The target is the IMPACT family member yigZ from Salmonella enterica, possibly a single domain of it.

Target sequence: MNQALRQLATQRKTPLTEYTLQCEYGQLAGIEALLGQFAGKIVSSDYQASVRLRVALPFAHVNVFSTKLADFSRGSLQLLAIEE

Starting nanobody, numbered sequentially along the chain: EVQLQESGGGLVQAGGSLRLSCAASGSTSGIELSGWYRQAPGKQREVVAVIPKRGSPYYVDSVKGRFTISRDNAKNTVYLQMNSLKPEDTAVYYCNVYVRSDGLRFEWGKGTLVTVSS

Here is the predicted structure of the unmutated complex.
């Protein structure tokens, strides 16, 4: 019993929910920095004429992050749910 | 981890040229983008040029036709050739890489000052 509780206590991490985001190359550094403020990260990137990102962040932060992302981009950037 | 070493900044007259270099060392195989950003006094850091591991370079409009980013994979070095320099190009230029570790993260150089006098 105590072993399972210790493992839970030492592996406590916030679950992350993934989204996609299309952006310009010049916006990458700003998006990465903004995600860091919300305990998020960029999981992968696809580099074409623009950049398609897979991002991950705690669900609790998604609405505030989305508002900040819109402010950062003057409304041009939007998180999209990943369809499976 | 990746370490970046910049060189080539300095003072130059308008119309002149400079070539910036950024040598990367350490765990360079995970680099997906390399690039140059700049920050002028009182302004936010802005992208100048970015070159993907595979694909075409990207340039901010204000430097298109004047600046060229290139890469020497054998030396793990990225270059920024700056021609037809203008006073408004005066800034601290930062090399960066976008690299795989726990997620994709930017790693930054310390910056090199470019001053363009009229």
């Amino acid at each position: 019993m105590n072993q399972a509780l210790r493992q839970l206590a030492t592996q406590r991490k916030t679950p992350l929910t993934e989204y996609t985001l299309q952006c310009e190359y010049g916006q990458l550094a700003g998006i990465e920095a903004l995600l860091g403020q919300f305990a998020g990260k960029i999981v992968s990137s696809d580099y074409q004429a623009s950049v398609r990102l897979r991002v991950a962040l705690p669900f609790a932060h998604v609405n505030v992050f989305s508002t900040k992302l819109a402010d950062f981009s003057r409304g041009s950037l939007q998180l999209l749910a990943i369809e499976e | 981890e990746v370490q970046l070493q910049e060189s080539g900044g300095g003072l130059v007259q308008a119309g002149g040229s400079l070539r910036l270099s950024c040598a990367a060392s350490g765990s360079t195989s995970g680099i997906e983008l390399s690039g140059w950003y700049r920050q002028a006094p009182g302004k936010q850091r802005e992208v100048v040029a970015v070159i993907p591991k595979r694909g075409s370079p990207y340039y901010v409009d204000s430097v298109k036709g004047r600046f060229t980013i290139s890469r020497d994979n054998a030396k793990n070095t990225v270059y920024l050739q700056m021609n037809s320099l203008k006073p408004e190009d005066t800034a601290v230029y930062y090399c960066n890489v976008y690299v795989r570790s726990d997620g994709l993260r930017f790693e930054w150089g310390k910056g090199t000052l470019v001053t363009v006098s009229s």

Every statement about binding here rests on scoring the interfaces of predicted structures, so structures and outcomes alike are computed, not measured.

The first variant has glutamine in place of the binder's Glu32, a CDR1 residue that lies against the target's Tyr47 and hydrogen-bonds to it. Predicted affinity falls sharply, and the model no longer places the binder with confidence. Glutamine is about the same size but neutral, which suggests that the charged carboxylate matters, perhaps as a stronger acceptor for the tyrosine hydroxyl. The starting design remains the baseline.

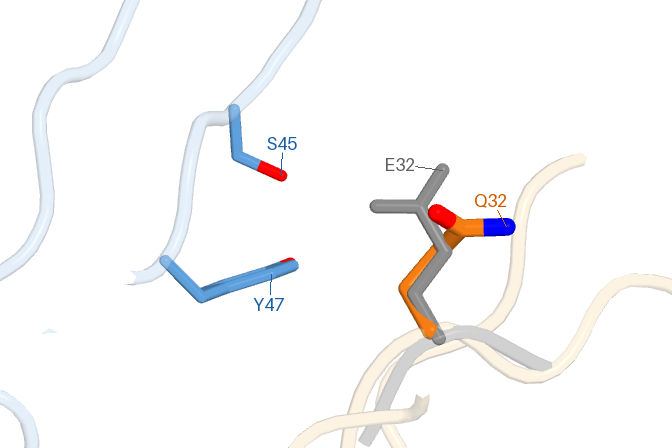
Glutamine in place of binder Glu32 near target Ser45 and Tyr47, with the old side chain gray, the new one orange and the target's residues blue. Throughout, dashed lines are the polar contacts of just the one model drawn; a bond that most other predictions lack is treated as absent in the text.

Next comes arginine in place of Tyr98 in CDR3. The tyrosine rests on the target's Ile42 and Tyr47 and forms a hydrogen bond with Ser45. This swap is predicted to be severely damaging, and no reliable binding mode emerges. A flexible, charged chain is probably a poor substitute for a flat ring among these largely nonpolar neighbors.

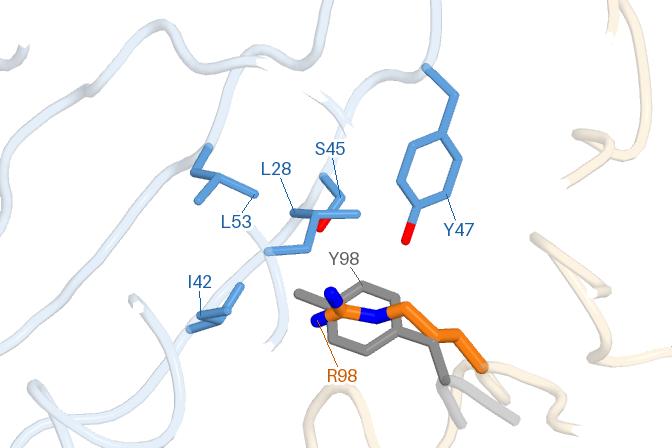
Arginine in place of binder Tyr98, with target Leu28, Ile42, Ser45, Tyr47 and Leu53.

In CDR2, leucine goes in place of Tyr58, whose ring lies against Tyr25 in a target helix. The variant is inferior by the score and is dropped. Leucine still reaches Tyr25, so the difference may lie in the quality of the contact, since a branched aliphatic group offers less flat surface to an aromatic ring.

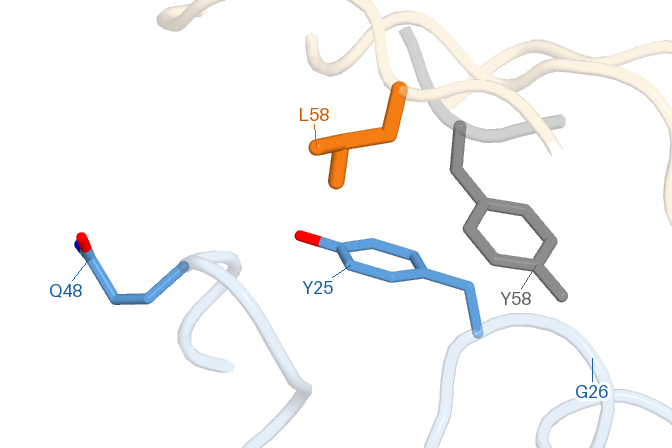
Leucine in place of binder Tyr58, with target Tyr25, Gly26 and Gln48.

The following variant carries phenylalanine in place of Arg105, a CDR3 residue that only grazes the target's Glu32. The swap is predicted to stabilize the complex, and this design becomes the baseline. Phe105 settles against that glutamate, and the binder's Tyr98 gains a contact with target Leu28. Trading a positive charge for a ring beside an acid may seem unpromising, but the arginine makes no salt bridge there. The ring may help the loop sit more snugly.

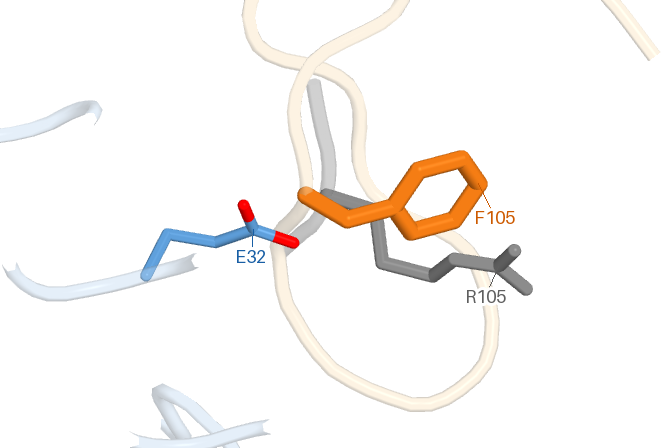
Phenylalanine in place of binder Arg105, beside target Glu32.

With Phe105 carried forward, serine goes in place of Gly30, a CDR1 residue with no consistent target contact. Predicted affinity falls, so the glycine stays. Serine makes no lasting contact either, while the binder's Tyr98 loses touch with target Leu28. Contacts at position 30 do not explain the result, though glycine may permit a loop shape that serine disfavors.

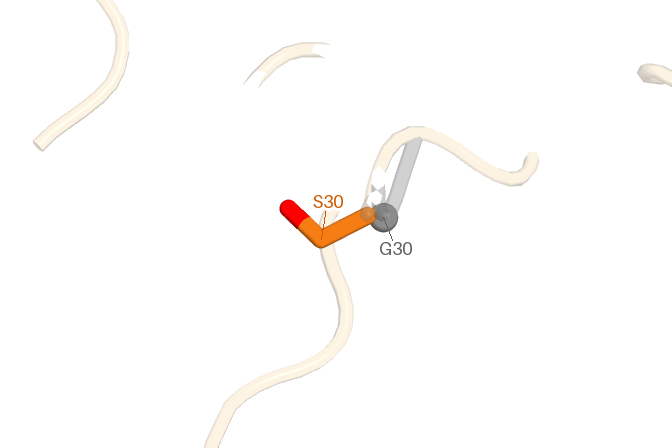
Serine in place of binder Gly30, with no target residue close enough to be drawn.

One variant combines leucine in place of Tyr58, proline in place of Gly103 and aspartate in place of Phe106. On the target, Tyr58 meets Tyr25, Gly103 brushes Lys41 and Ile42, and Phe106 covers the helix residues Leu28, Ala29 and Glu32. The combination is predicted to diminish binding greatly, leaving the binder's position uncertain. Leu58 is already unfavorable alone, proline restricts the backbone, and aspartate brings negative charge to a nonpolar patch next to a glutamate. Their shares of the loss cannot be separated.

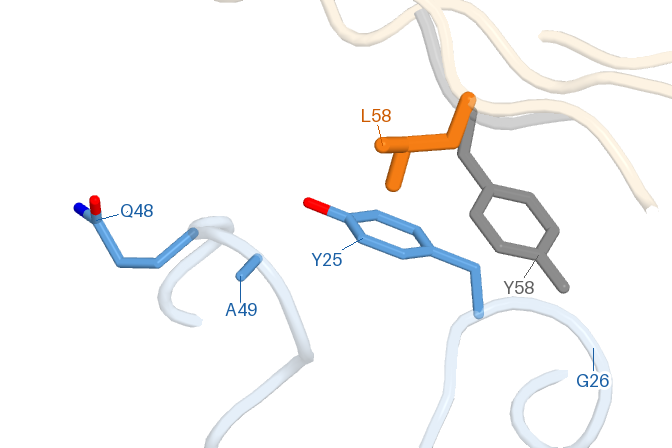
Leucine in place of binder Tyr58, laid onto the earlier design's pose, with target Tyr25, Gly26, Gln48 and Ala49.

Another combination puts alanine in place of Tyr58 and phenylalanine in place of both Gly103 and Leu104. Tyr58 touches the target's Tyr25, and Gly103 is just within reach of Lys41 and Ile42. Leu104 lies against target Ile42 and Ser44, with a main-chain hydrogen bond to the Ile42 backbone. This variant is superior by the score and becomes the baseline, with all three swaps retained.

Phe103 now leans on Lys41, while Phe104 keeps the backbone bond and spreads along the target strand from Ile42 through Ser45. Ala58 no longer holds Tyr25. The binder also gives up the hydrogen bond from Arg100 to the target's Val43 backbone and the salt bridge from Asp102 to Lys41. Broader coverage of the strand plausibly outweighs these losses, although no single swap can be credited.

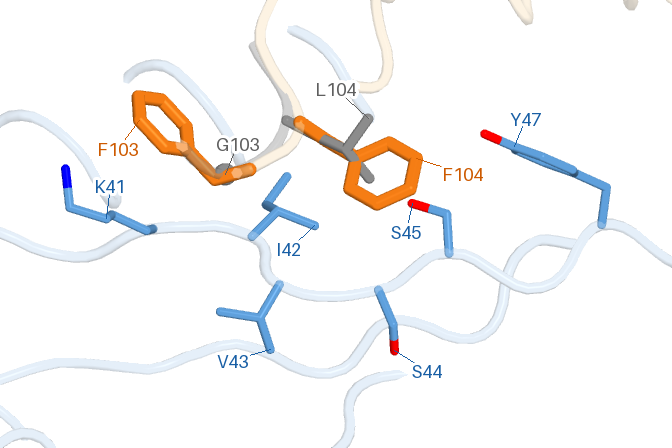
Phenylalanine in place of binder Leu104 and Gly103, with target Lys41 through Ser45 and Tyr47.

Isoleucine then goes in place of Phe104, the residue that spans target Ile42 through Ser45 and pairs with the Ile42 backbone. The swap is predicted to destabilize the complex strongly, and the model finds no dependable docking arrangement. Since leucine holds this position in earlier designs, losing the ring may be only part of the reason. Isoleucine branches right beside the backbone and may fit poorly where the two chains meet.

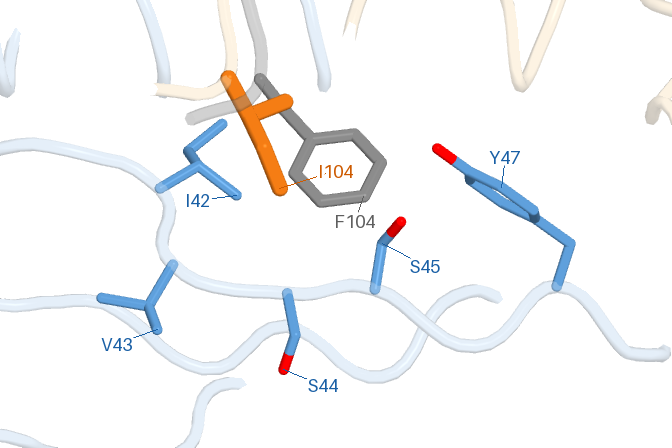
Isoleucine in place of binder Phe104, with target Ile42 through Ser45 and Tyr47.

Back in CDR1, histidine goes in place of Leu33, which in the baseline sits against the target's Tyr25. The result is far inferior by the score, with no trustworthy placement of the binder. The more polar, rigid imidazole probably suits this spot less well than a hydrocarbon side chain, so leucine is kept.

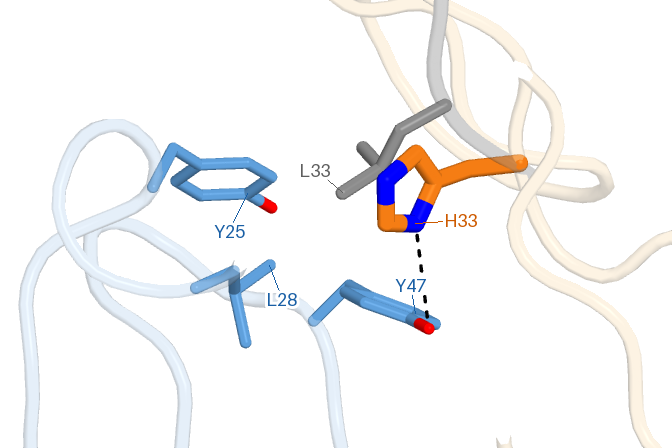
Histidine in place of binder Leu33, with target Tyr25, Leu28 and Tyr47.

The next swap is phenylalanine in place of Tyr98, which now touches target Leu28, Ile42 and Tyr47 and hydrogen-bonds to Ser45. Predicted affinity falls, and the baseline is unchanged. Phenylalanine preserves the nonpolar contacts but cannot bond to Ser45. Because only the hydroxyl is removed, this comparison is good evidence that the hydrogen bond contributes in the model.

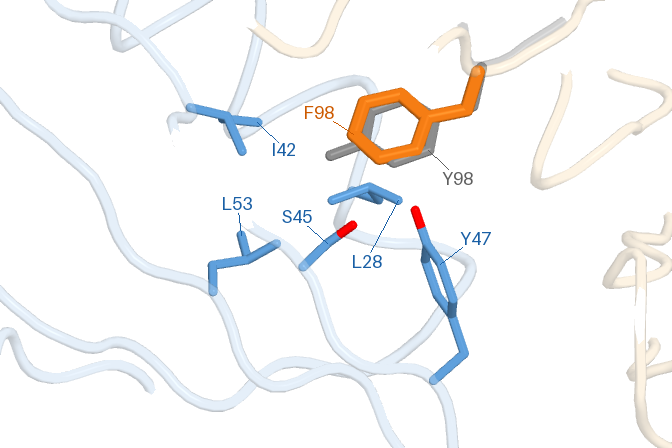
Phenylalanine in place of binder Tyr98, with target Leu28, Ile42, Ser45, Tyr47 and Leu53.

Within CDR3, a variant has isoleucine in place of Phe103 and tyrosine in place of both Phe104 and Phe106. The original rings cover, respectively, the target's Lys41, the strand from Ile42 to Ser45, and the helix at Leu28, Ala29 and Glu32. Together the swaps are predicted to be highly damaging, and the complex cannot be modelled confidently. The added hydroxyls may lack room or partners, or isoleucine may distort the loop, but the variant does not distinguish these possibilities.

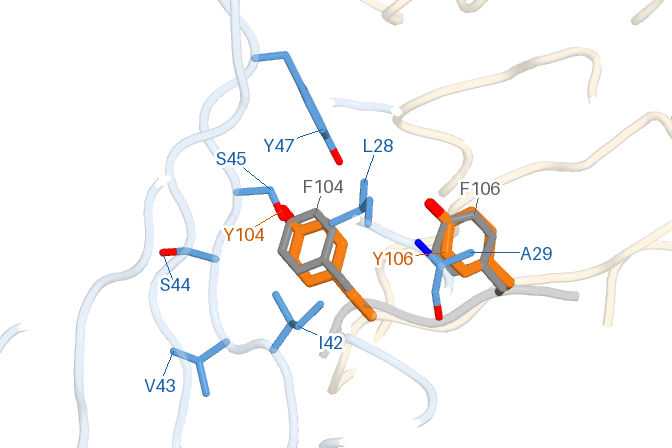
Tyrosine in place of binder Phe104 and Phe106, with target Leu28, Ala29, Ile42 through Ser45 and Tyr47.

Phenylalanine in place of Pro52 comes with glutamate in place of Tyr98 and methionine in place of Phe103. Pro52, in CDR2, only skims the target's Tyr25. Tyr98 contacts Leu28, Ile42, Ser45 and Tyr47, and Phe103 rests on Lys41. Predicted affinity drops steeply, and the binder's location becomes unclear. Given the other results at position 98, a charge replacing that ring is a likely contributor, though the accompanying swaps may also matter.

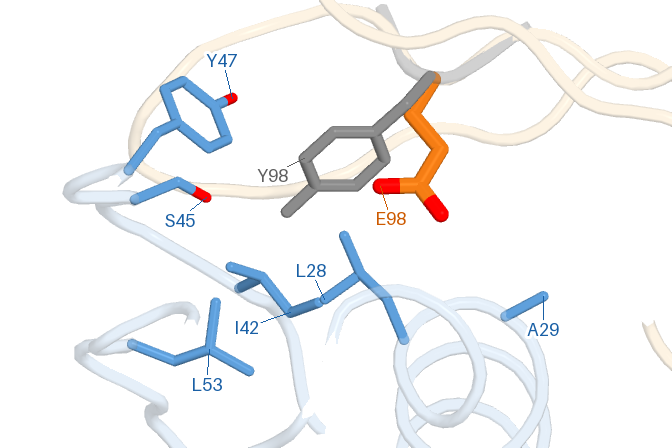
Glutamate in place of binder Tyr98, laid onto the earlier design's pose, with target Leu28, Ala29, Ile42, Ser45, Tyr47 and Leu53.

At position 58, phenylalanine goes in place of Ala58, which has no regular contact with the target. This is predicted to boost binding, and the variant becomes the baseline. The new ring restores contact with target Tyr25, consistent with the earlier preference for tyrosine over leucine. It also suggests that the variant introducing Ala58 owes its gain to the CDR3 swaps.

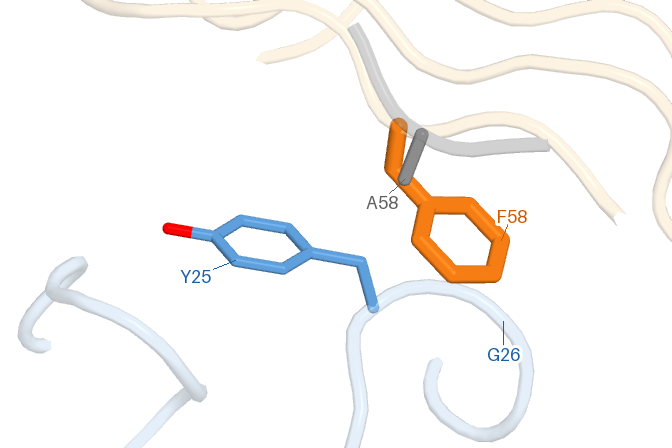
Phenylalanine in place of binder Ala58, with target Tyr25 and Gly26.

A further variant has glutamate in place of both Asn96 and Phe103, and valine in place of Phe106. Asn96 lies at the fringe of target Ala29, and Phe103 meets Lys41. Phe106 covers target Leu28, Ala29 and Glu32, and its backbone now hydrogen-bonds to that glutamate. The set is predicted to destabilize the complex severely, with no credible binding geometry. Valine probably covers too little of the helix, and any attraction between Glu103 and Lys41 is not enough to rescue the combination. Individual effects remain unresolved.

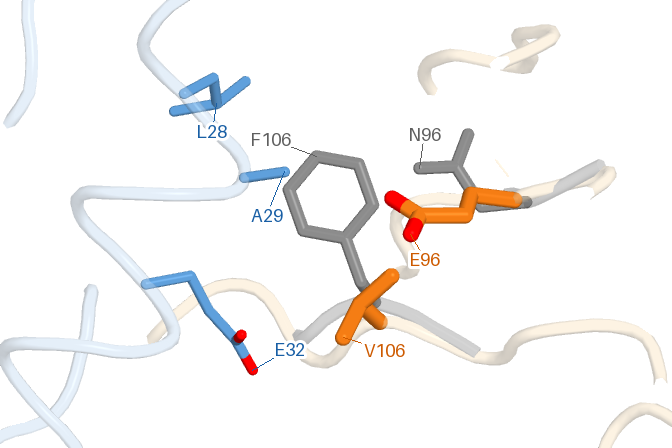
Valine in place of binder Phe106 and glutamate in place of Asn96, laid onto the earlier design's pose, with target Leu28, Ala29 and Glu32.

Methionine is tested in place of Tyr98, the link to target Leu28, Ile42, Tyr47 and Ser45. By the score, the variant is markedly inferior. Methionine retains only the Leu28 contact. The binder's Pro52 comes to touch target Tyr47, but hydrogen bonds disappear between binder Glu32 and Tyr47 and between the Phe106 backbone and target Glu32. Hydrophobicity alone seems insufficient, and the tyrosine may help hold neighboring contacts in register.

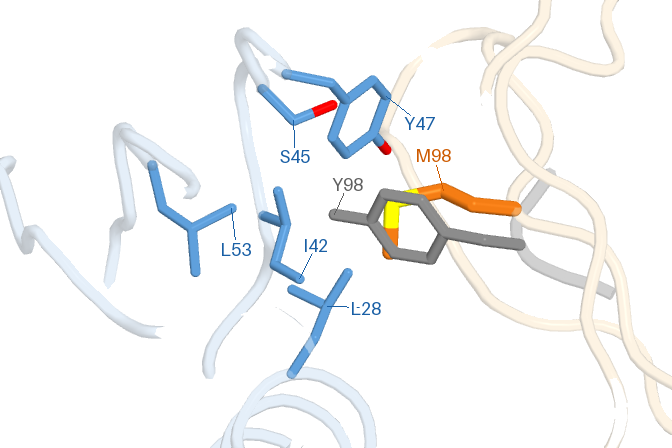
Methionine in place of binder Tyr98, with target Leu28, Ile42, Ser45, Tyr47 and Leu53.

Tyrosine then goes in place of Phe58, which lies against the target's Tyr25. The swap is predicted to be tolerated, with essentially no change, and the baseline keeps phenylalanine. Tyrosine touches Gly26 as well as Tyr25 but forms no new hydrogen bond. In contrast to position 98, the ring appears to do the work here without help from the hydroxyl.

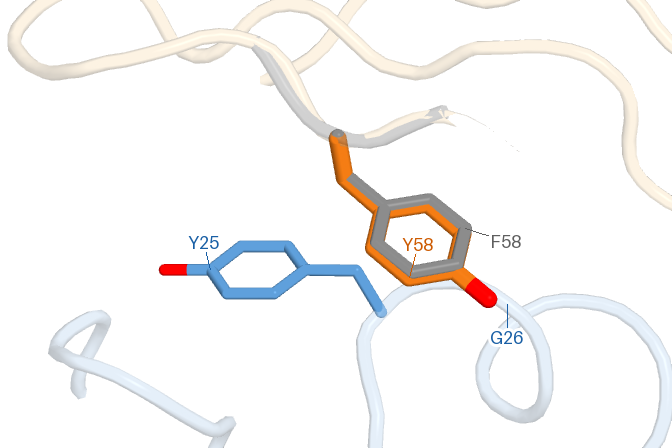
Tyrosine in place of binder Phe58, with target Tyr25 and Gly26.

Valine in place of the binder's Glu32 is combined with tryptophan in place of Phe103 and methionine in place of Phe104. The glutamate bonds to target Tyr47, while the two rings cover the strand from Lys41 to Ser45. These swaps are predicted to diminish binding drastically, and the docking is again unreliable. Valine cannot supply the hydrogen bond, which fits the sensitivity seen with glutamine, but the CDR3 changes could share responsibility.

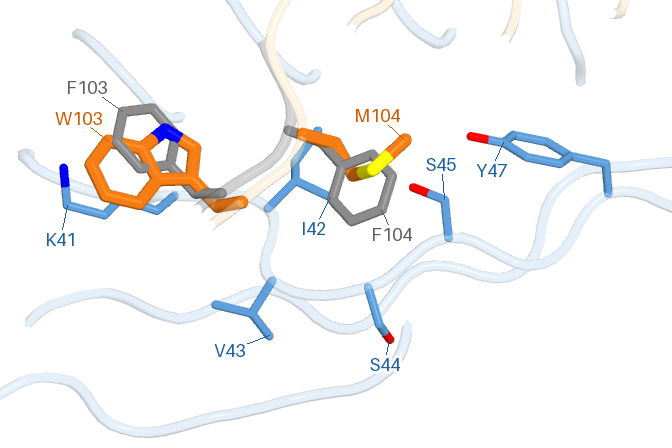
Methionine in place of binder Phe104 and tryptophan in place of Phe103, laid onto the earlier design's pose, with target Lys41 through Ser45 and Tyr47.

The best design overall has phenylalanine in place of the starting Tyr58, Gly103, Leu104 and Arg105. It is far superior to the start by the score, and its interface is predicted with confidence.

Final sequence: EVQLQESGGGLVQAGGSLRLSCAASGSTSGIELSGWYRQAPGKQREVVAVIPKRGSPFYVDSVKGRFTISRDNAKNTVYLQMNSLKPEDTAVYYCNVYVRSDFFFFEWGKGTLVTVSS

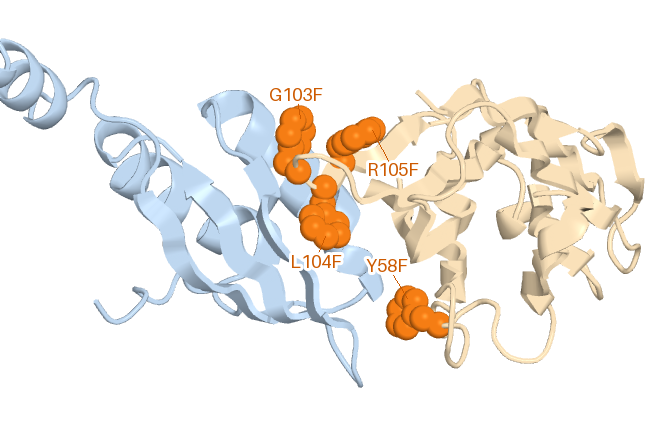
The final complex, with the target pale blue, the binder pale orange and the side chains that differ from the start as orange spheres.

For this target, the predictions favor a largely aromatic surface spanning the helix from Tyr25 to Glu32 and the strand from Lys41 to Tyr47. Binder Tyr98 bridges the two, with its ring against Leu28, Ile42 and Tyr47 and its hydroxyl bonded to Ser45. Target Tyr47 is best met by glutamate at binder position 32, and target Tyr25 by leucine at 33 and either phenylalanine or tyrosine at 58.

Along the strand, the models favor Phe103 and Phe104 as a pair, with the backbone of 104 bonded to target Ile42. Binder Phe106 covers the helix, supported by framework residues Tyr37 and Trp108 at target Ala29 and Val47 at Gly26. Phenylalanine is also preferred to arginine at 105, although it is not among the final design's steady contacts and may act indirectly.

The predictions argue against replacing the binder's Tyr98, neutralizing its Glu32, or placing serine at 30, histidine at 33, leucine at 58 or isoleucine at 104. Replacing Phe103 or Phe106 also calls for caution, though that evidence comes only from combined swaps.